Substitutions in a helical minibinder against a Bro-N domain-containing protein

The starting design was a 64-residue minibinder whose two helices, joined by a loop, lay across a helix and adjoining strands of its target, a Bro-N domain-containing protein. Nothing was tested at the bench: all structures and effects on binding were computed.

Target sequence: MNDQHHSFEQIKQTDENGIEYWSARELAPVLEYRDWRNFLKVIDKSIQACSSSGQHVNDHFVEATKMVTLGSGAERELADIKLSRYACYLVVQNGDPSKPVIAAGQTYFAIQTRRQELADDTSLQNLN

Starting design: MEELIREIEDLQEDLIEDTKEYIEGLKSGKRSKLRISVVGMMVKLIIRQIKEKTMELMRKIANQ

Computed backbone of the complex, before any changes:
């Protein structure tokens, strides 16, 4: 049983159109990044990889905000990024490969990416 | 009152760090537009929150 795959699934969200995404603010601590500004460096490398692969960056990294509740009960709005499954895969690829959570993330995001491709093909085949 | 002051002090520290990061991002020329925009949003949100919490503190003092 891979408890780390459960964590990635627990933080998965769905937009108004049913498209899955992950909050960078929620993904960072799961990947053991404690400093948001350091995590933004990983995001930057991931954006460069996304662009170099010929993908449209705005399809995979979307600026957002996230409301969080402090221990005092006060709310704070934080800058955030909505990440596609592919973006999460790129983020994990820029992590420390010796950490089990990075290896688990590589598997989790890659496997579901392949299944999404197969599901899309099946939907097109239904027209046949 | 004491919690509100502590919140403002935390935001002040974040403002210093985030404005330095924003300016360095502009000078660097090597950071993505998205990262620069996200840091800019971090700064905007902090400024708004400091304003709101400082005004709240001022109201509480005026009502004493």
């Amino acid at each position: 049983m891979n408890d780390q795959h459960h964590s990635f699934e627990q933080i998965k969200q769905t937009d108004e159109n049913g498209i899955e995404y992950w909050s960078a603010r929620e993904l960072a601590p799961v990947l053991e990044y404690r400093d948001w500004r350091n995590f933004l460096k990983v995001i930057d490398k991931s954006i460069q990889a996304c662009s170099s692969s010929g993908q449209h960056v705005n399809d995979h990294f979307v600026e957002a905000t996230k409301m969080v509740t402090l221990g005092s009960g006060a709310e704070r709005e934080l800058a955030d990024i909505k990440l596609s499954r592919y973006a999460c895969y790129l983020v994990v690829q820029n992590g420390d490969p010796s950490k089990p959570v990075i290896a688990a993330g590589q598997t989790y995001f890659a496997i579901q990416t392949r299944r999404q491709e197969l599901a899309d093909d099946t939907s097109l085949q239904n027209l046949n | 009152m004491e919690e509100l002051i502590r919140e403002i002090e935390d935001l002040q520290e974040d403002l210093i760090e985030d404005t330095k990061e924003y300016i360095e991002g502009l000078k660097s020329g090597k950071r993505s537009k998205l990262r620069i925009s996200v840091v800019g949003m971090m700064v905007k949100l902090i400024i708004r929150q400091i304003k709101e919490k400082t005004m709240e503190l001022m109201r509480k003092i005026a009502n004493q």

The binder's first helix formed salt bridges, from Asp14 to target Arg76 and from Glu17 and Asp18 to target Arg37. Binder Ser32, in the loop, hydrogen-bonded to target Asp44. Along the second helix, Leu34, Val38, Met41, Met42 and Leu45 covered a largely nonpolar target surface, while Arg35 paired with target Asp44, Ser37 with target Glu63, and Arg48 and Gln49 with target Glu77. Each round was built on and compared with the best design so far, called the reference.

1. With Val38→Lys/Met42→Phe, predicted affinity fell sharply. Val38 had rested against target Leu40, Glu63 and Ile81, and Met42 against target Trp36, but the variant could not be placed reliably. A buried charge or an oversized ring may have been responsible; the round did not separate the two.

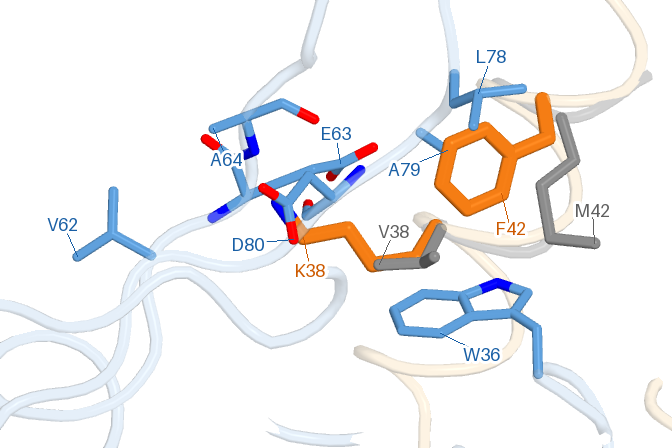
Val38→Lys/Met42→Phe laid onto the reference pose near target Trp36, Glu63 and Ala79, with old side chains in gray, new ones in orange and target residues in blue. Dashes in these pictures mark polar contacts in a single prediction; the text follows the consensus of the predictions, so the two can differ.

2. Leu34→Ala was expected to reduce affinity greatly. The leucine had nestled among target Ile47, Phe61 and Ile81, and without it no dependable binding mode emerged. A methyl group was probably too small to cover this hydrophobic patch.

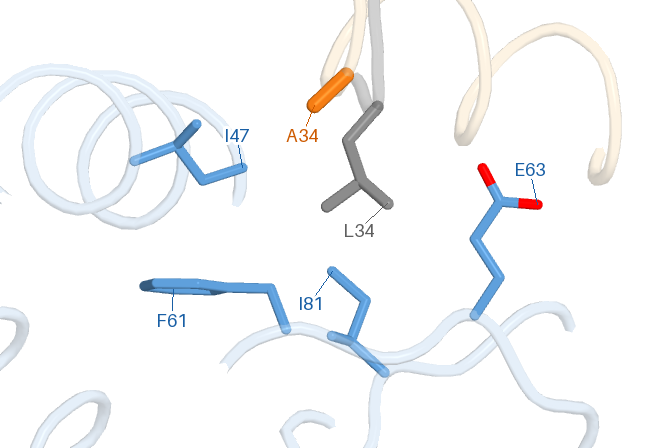
Leu34→Ala beside target Ile47, Phe61, Glu63 and Ile81.

3. Leu34→Tyr/Leu45→Asn brought a large fall in predicted affinity. The pair altered both the contact with the target's Phe61 patch and the packing of Leu45 along target Glu77, Leu78 and Ala79, leaving the binder's position uncertain. Added polarity at either site could have been costly.

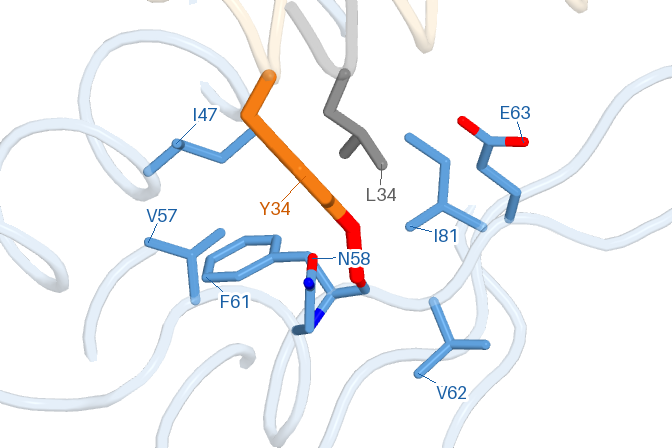
Leu34→Tyr near target Ile47, Val57, Phe61 and Ile81.

4. After Glu3→Asp/Ser37→Leu, predicted affinity fell steeply. Glu3 had no lasting partner, whereas Ser37 had given target Glu63 a hydrogen bond that a leucine side chain cannot supply. That loss was a plausible cause, though neither substitution was tried alone and the modelled complex was unreliable.

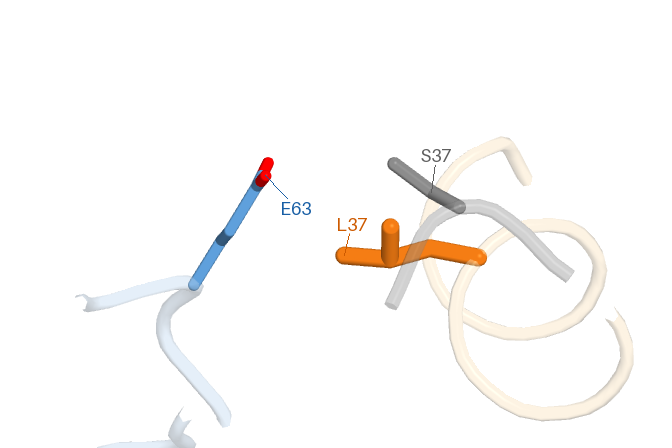
Ser37→Leu beside target Glu63.

5. Glu3→Leu left predicted affinity about the same and was not kept. Where the glutamate had made no consistent contact, the leucine only grazed target Ser72, presumably burying too little surface to matter.

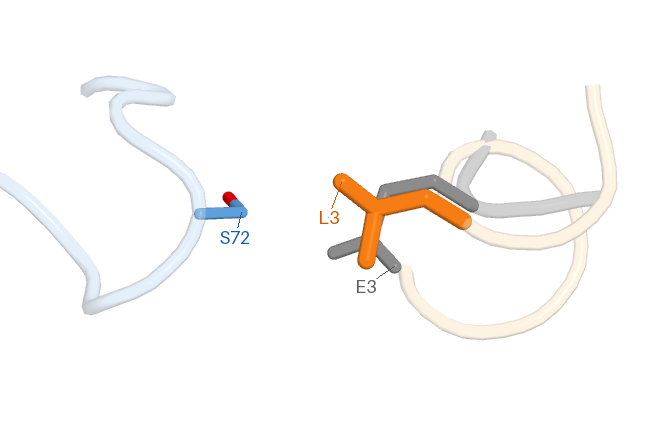
Glu3→Leu beside target Ser72.

6. With Glu21→Leu, predicted affinity rose, and the variant became the reference. Glu21 had lacked a steady partner, but the leucine lay against target Arg37, probably exploiting the arginine's nonpolar stem. Binder Asp14 also gained a salt bridge to that arginine, and Met42 replaced Val38 against target Leu40. In exchange, binder Leu34 lost target Ile81, and Arg35 lost its salt bridge to target Asp44.

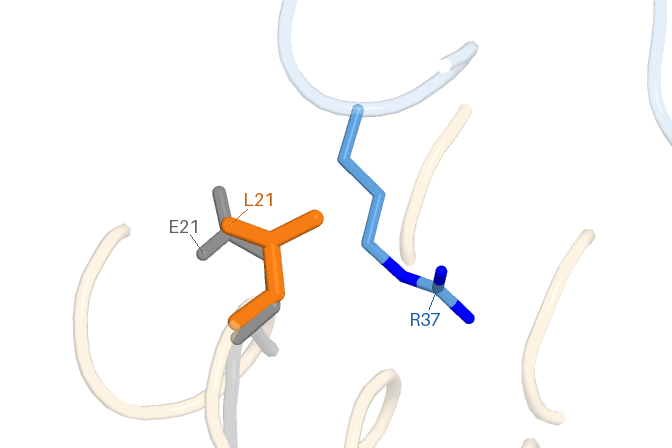
Glu21→Leu beside target Arg37.

7. Gln49→Arg was expected to reduce affinity severely. The glutamine had hydrogen-bonded to the backbone of target Glu77, and the variant found no well-defined position. Arginine may have been too long to keep that bond, or been repelled by target Arg76.

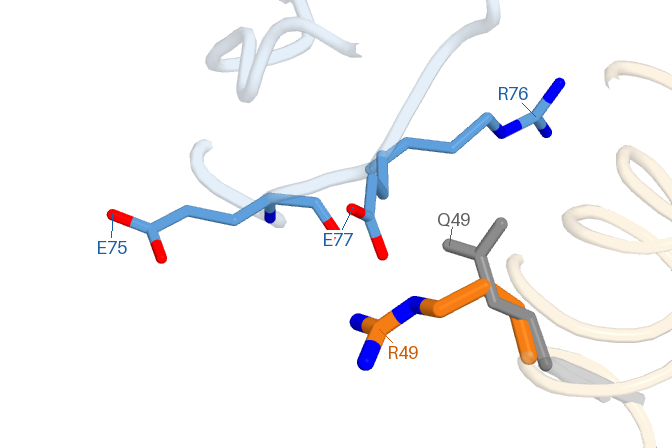
Gln49→Arg laid onto the reference pose near target Glu75, Arg76 and Glu77.

8. For Gln49→Trp, the fall in predicted affinity was also large. No trustworthy pose remained to show what replaced the bond to target Glu77. Since tryptophan is uncharged, the two results together suggested that the reach and hydrogen bonding of the glutamine amide were what suited this strand.

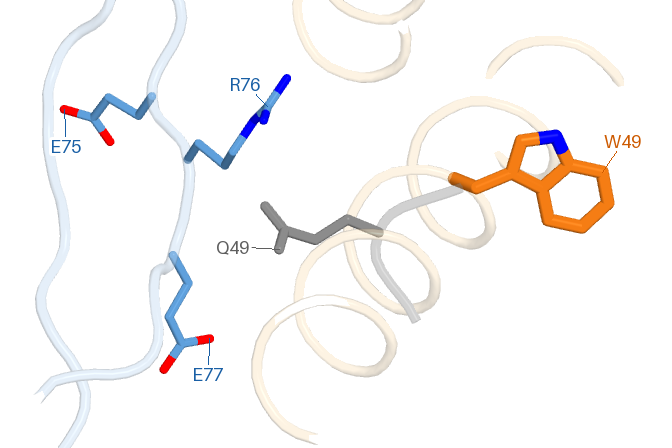
Gln49→Trp laid onto the reference pose near target Glu75, Arg76 and Glu77.

9. Val38→Glu sent predicted affinity far below that of the reference. The valine had sat against target Glu63 and Ile81, so its replacement would have put a carboxylate between another acid and a hydrophobic side chain. Repulsion and the cost of burying charge could explain why no convincing complex was obtained.

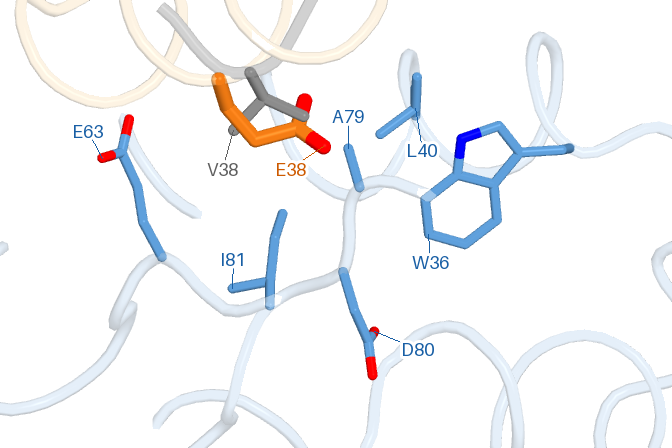
Val38→Glu among target Trp36, Leu40, Glu63 and Ile81.

10. Arg31→Ser was expected to reduce affinity. Both residues merely brushed target Asp44 from the binder's loop, and binder Arg35 even regained its salt bridge to that aspartate. The contacts did not account for the decline.

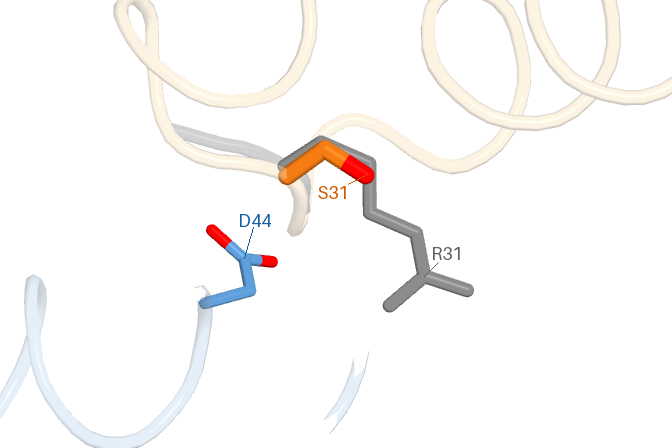
Arg31→Ser beside target Asp44.

11. Following Leu34→Phe/Leu45→Arg, predicted affinity fell a long way. In the reference, Leu34 touched target Ile47, Phe61 and Glu63, and Leu45 lay along target residues 77 to 79; the variant's placement was unresolved. Crowding by the ring and charge at a packing position were both possible causes.

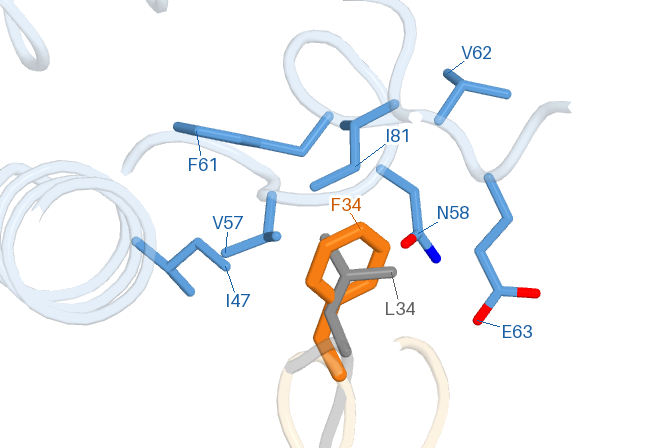
Leu34→Phe near target Ile47, Phe61, Glu63 and Ile81.

12. Asp14→Phe produced a steep fall in predicted affinity. The aspartate had bridged target Arg37 and Arg76, and once it was replaced the binder could not be positioned with confidence. A small acid apparently tied the target's helix and strand to the binder as a bulky neutral ring could not.

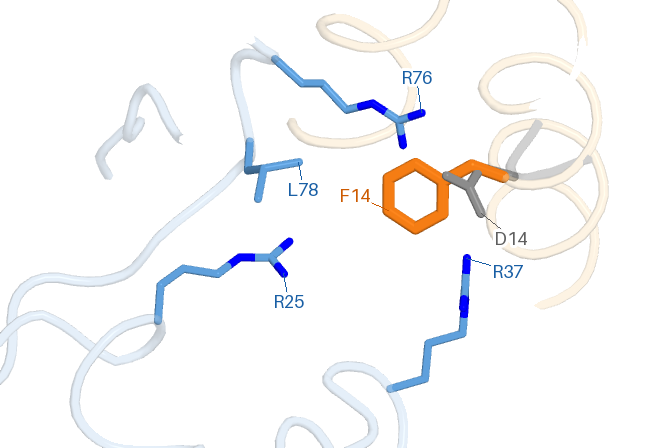
Asp14→Phe laid onto the reference pose near target Arg25, Arg37, Arg76 and Leu78.

13. Glu17→Tyr was expected to reduce affinity greatly. By this stage Glu17 only skimmed target Arg37, and the tyrosine found no regular partner. However, binder Leu11 and Asp14 both lost their contacts with target Arg76, suggesting an indirect effect on the seating of the first helix.

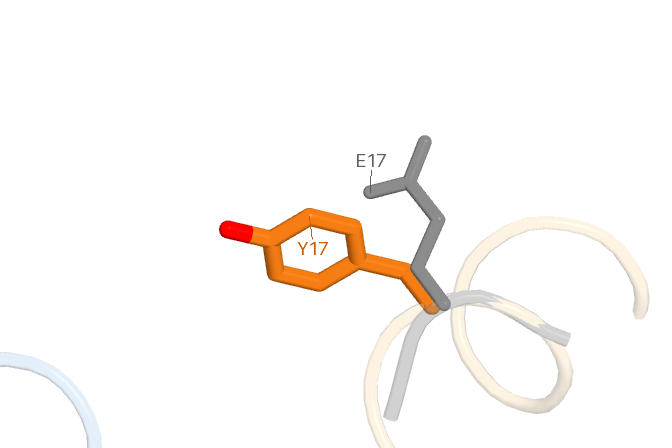
Glu17→Tyr with the old binder laid onto the new pose and no target residue near enough to draw.

14. With Arg35→Tyr, predicted affinity rose sharply, and the substitution joined Leu21 in the reference. The arginine had leaned on target Asp44 without a salt bridge, whereas the tyrosine spanned target Leu40, Lys41 and Asp44. The ring probably covered this helix better and removed a positive charge near the lysine. Elsewhere, binder Val38 regained target Leu40, Met42 lost target Ala79, and Arg31 came close to the like charge of target Lys41.

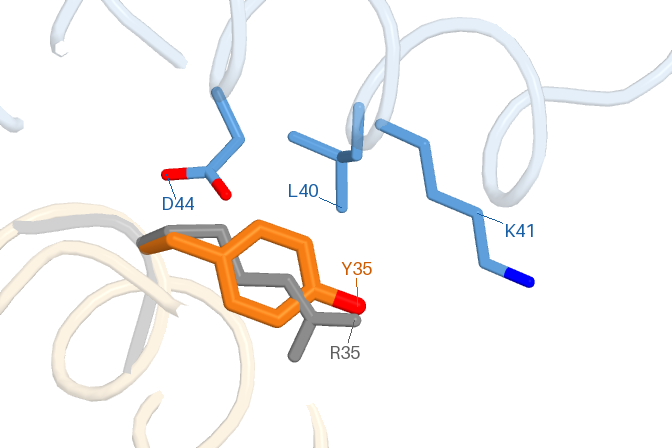
Arg35→Tyr beside target Leu40, Lys41 and Asp44.

15. Arg31→Tyr made little difference to predicted affinity, so the reference stood. The arginine had formed a salt bridge with target Asp44 while pressing against target Lys41; the tyrosine simply rested on the aspartate. Losing an attraction and a repulsion together may have balanced out. Binder Met42 also parted from target Leu40.

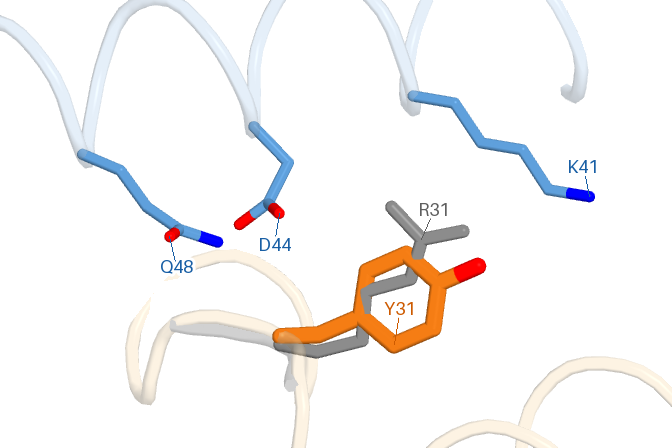
Arg31→Tyr near target Lys41, Asp44 and Gln48.

16. After Glu3→Asn, predicted affinity was essentially unchanged, and Glu3 was retained. In this reference the glutamate hydrogen-bonded to target Ser72, while the asparagine made no persistent contact. That bond therefore seemed to contribute little.

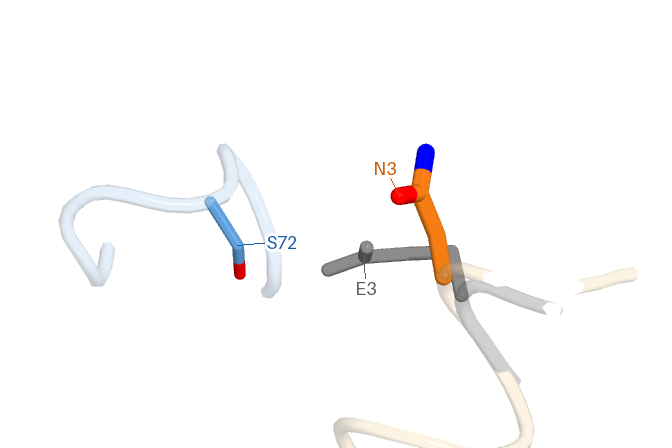
Glu3→Asn near target Ser72.

17. Ile46→Asp/Lys53→Arg was expected to enhance affinity, and both substitutions were kept. Neither original residue had engaged the target steadily. Asp46 now formed a salt bridge with target Arg76, and Arg53 hydrogen-bonded to the backbone of target Glu75. Binder Glu7 also gained a hydrogen bond to target Ser72, and Gln49 settled against target Glu77. Wider polar contact along the strand probably helped, although the share of each substitution was unknown.

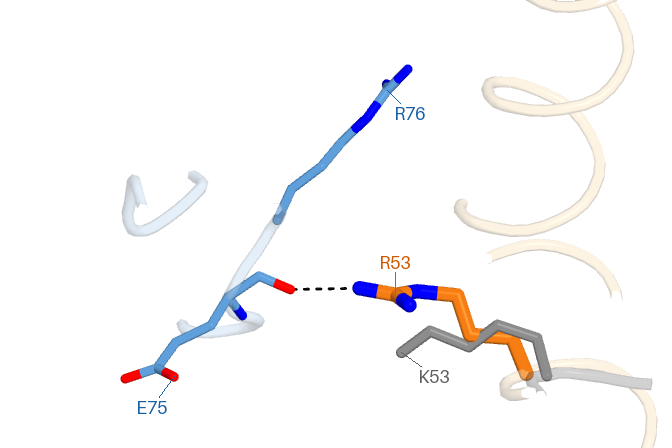
Lys53→Arg beside target Glu75 and Arg76.

The best design of the series carried Glu21→Leu/Arg35→Tyr/Ile46→Asp/Lys53→Arg. Its interface was modelled with confidence, and its predicted affinity was far above that of the start.

Final design: MEELIREIEDLQEDLIEDTKLYIEGLKSGKRSKLYISVVGMMVKLDIRQIKERTMELMRKIANQ

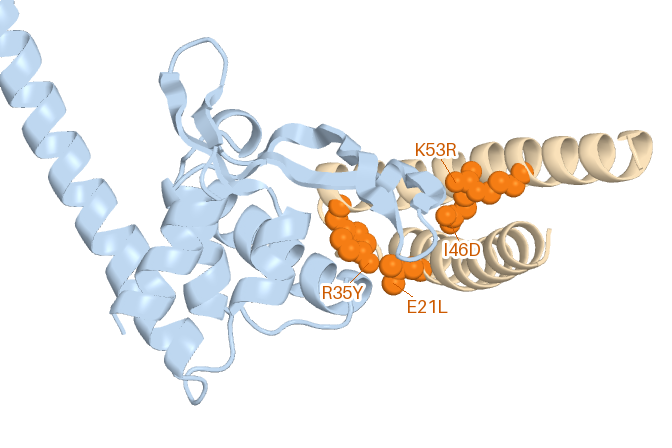
The final complex, with the target in pale blue, the binder in pale orange and side chains that differ from the start as orange spheres.

For this target, the predictions favored a nonpolar core on the binder's second helix: leucine at 34 against target Ile47 and Phe61, valine at 38 against target Leu40 and Ile81, and tyrosine at 35 across the target helix. Binder Met41, Met42 and Leu45 extended this surface and Ser37 bonded to target Glu63, though none was varied alone.

Around the core, they favored partners for the target's arginines and exposed backbone. These were an acid at binder position 14 between target Arg37 and Arg76, leucine at 21 against the first of those arginines, glutamine at 49 for the backbone of target Glu77, and Asp46 and Arg53 as a pair. They argued against shrinking binder Leu34, charging Val38, enlarging Gln49, placing aromatic rings at 14 or 17, or shortening Arg31 to serine. Binder position 3 accepted leucine or asparagine with no predicted gain.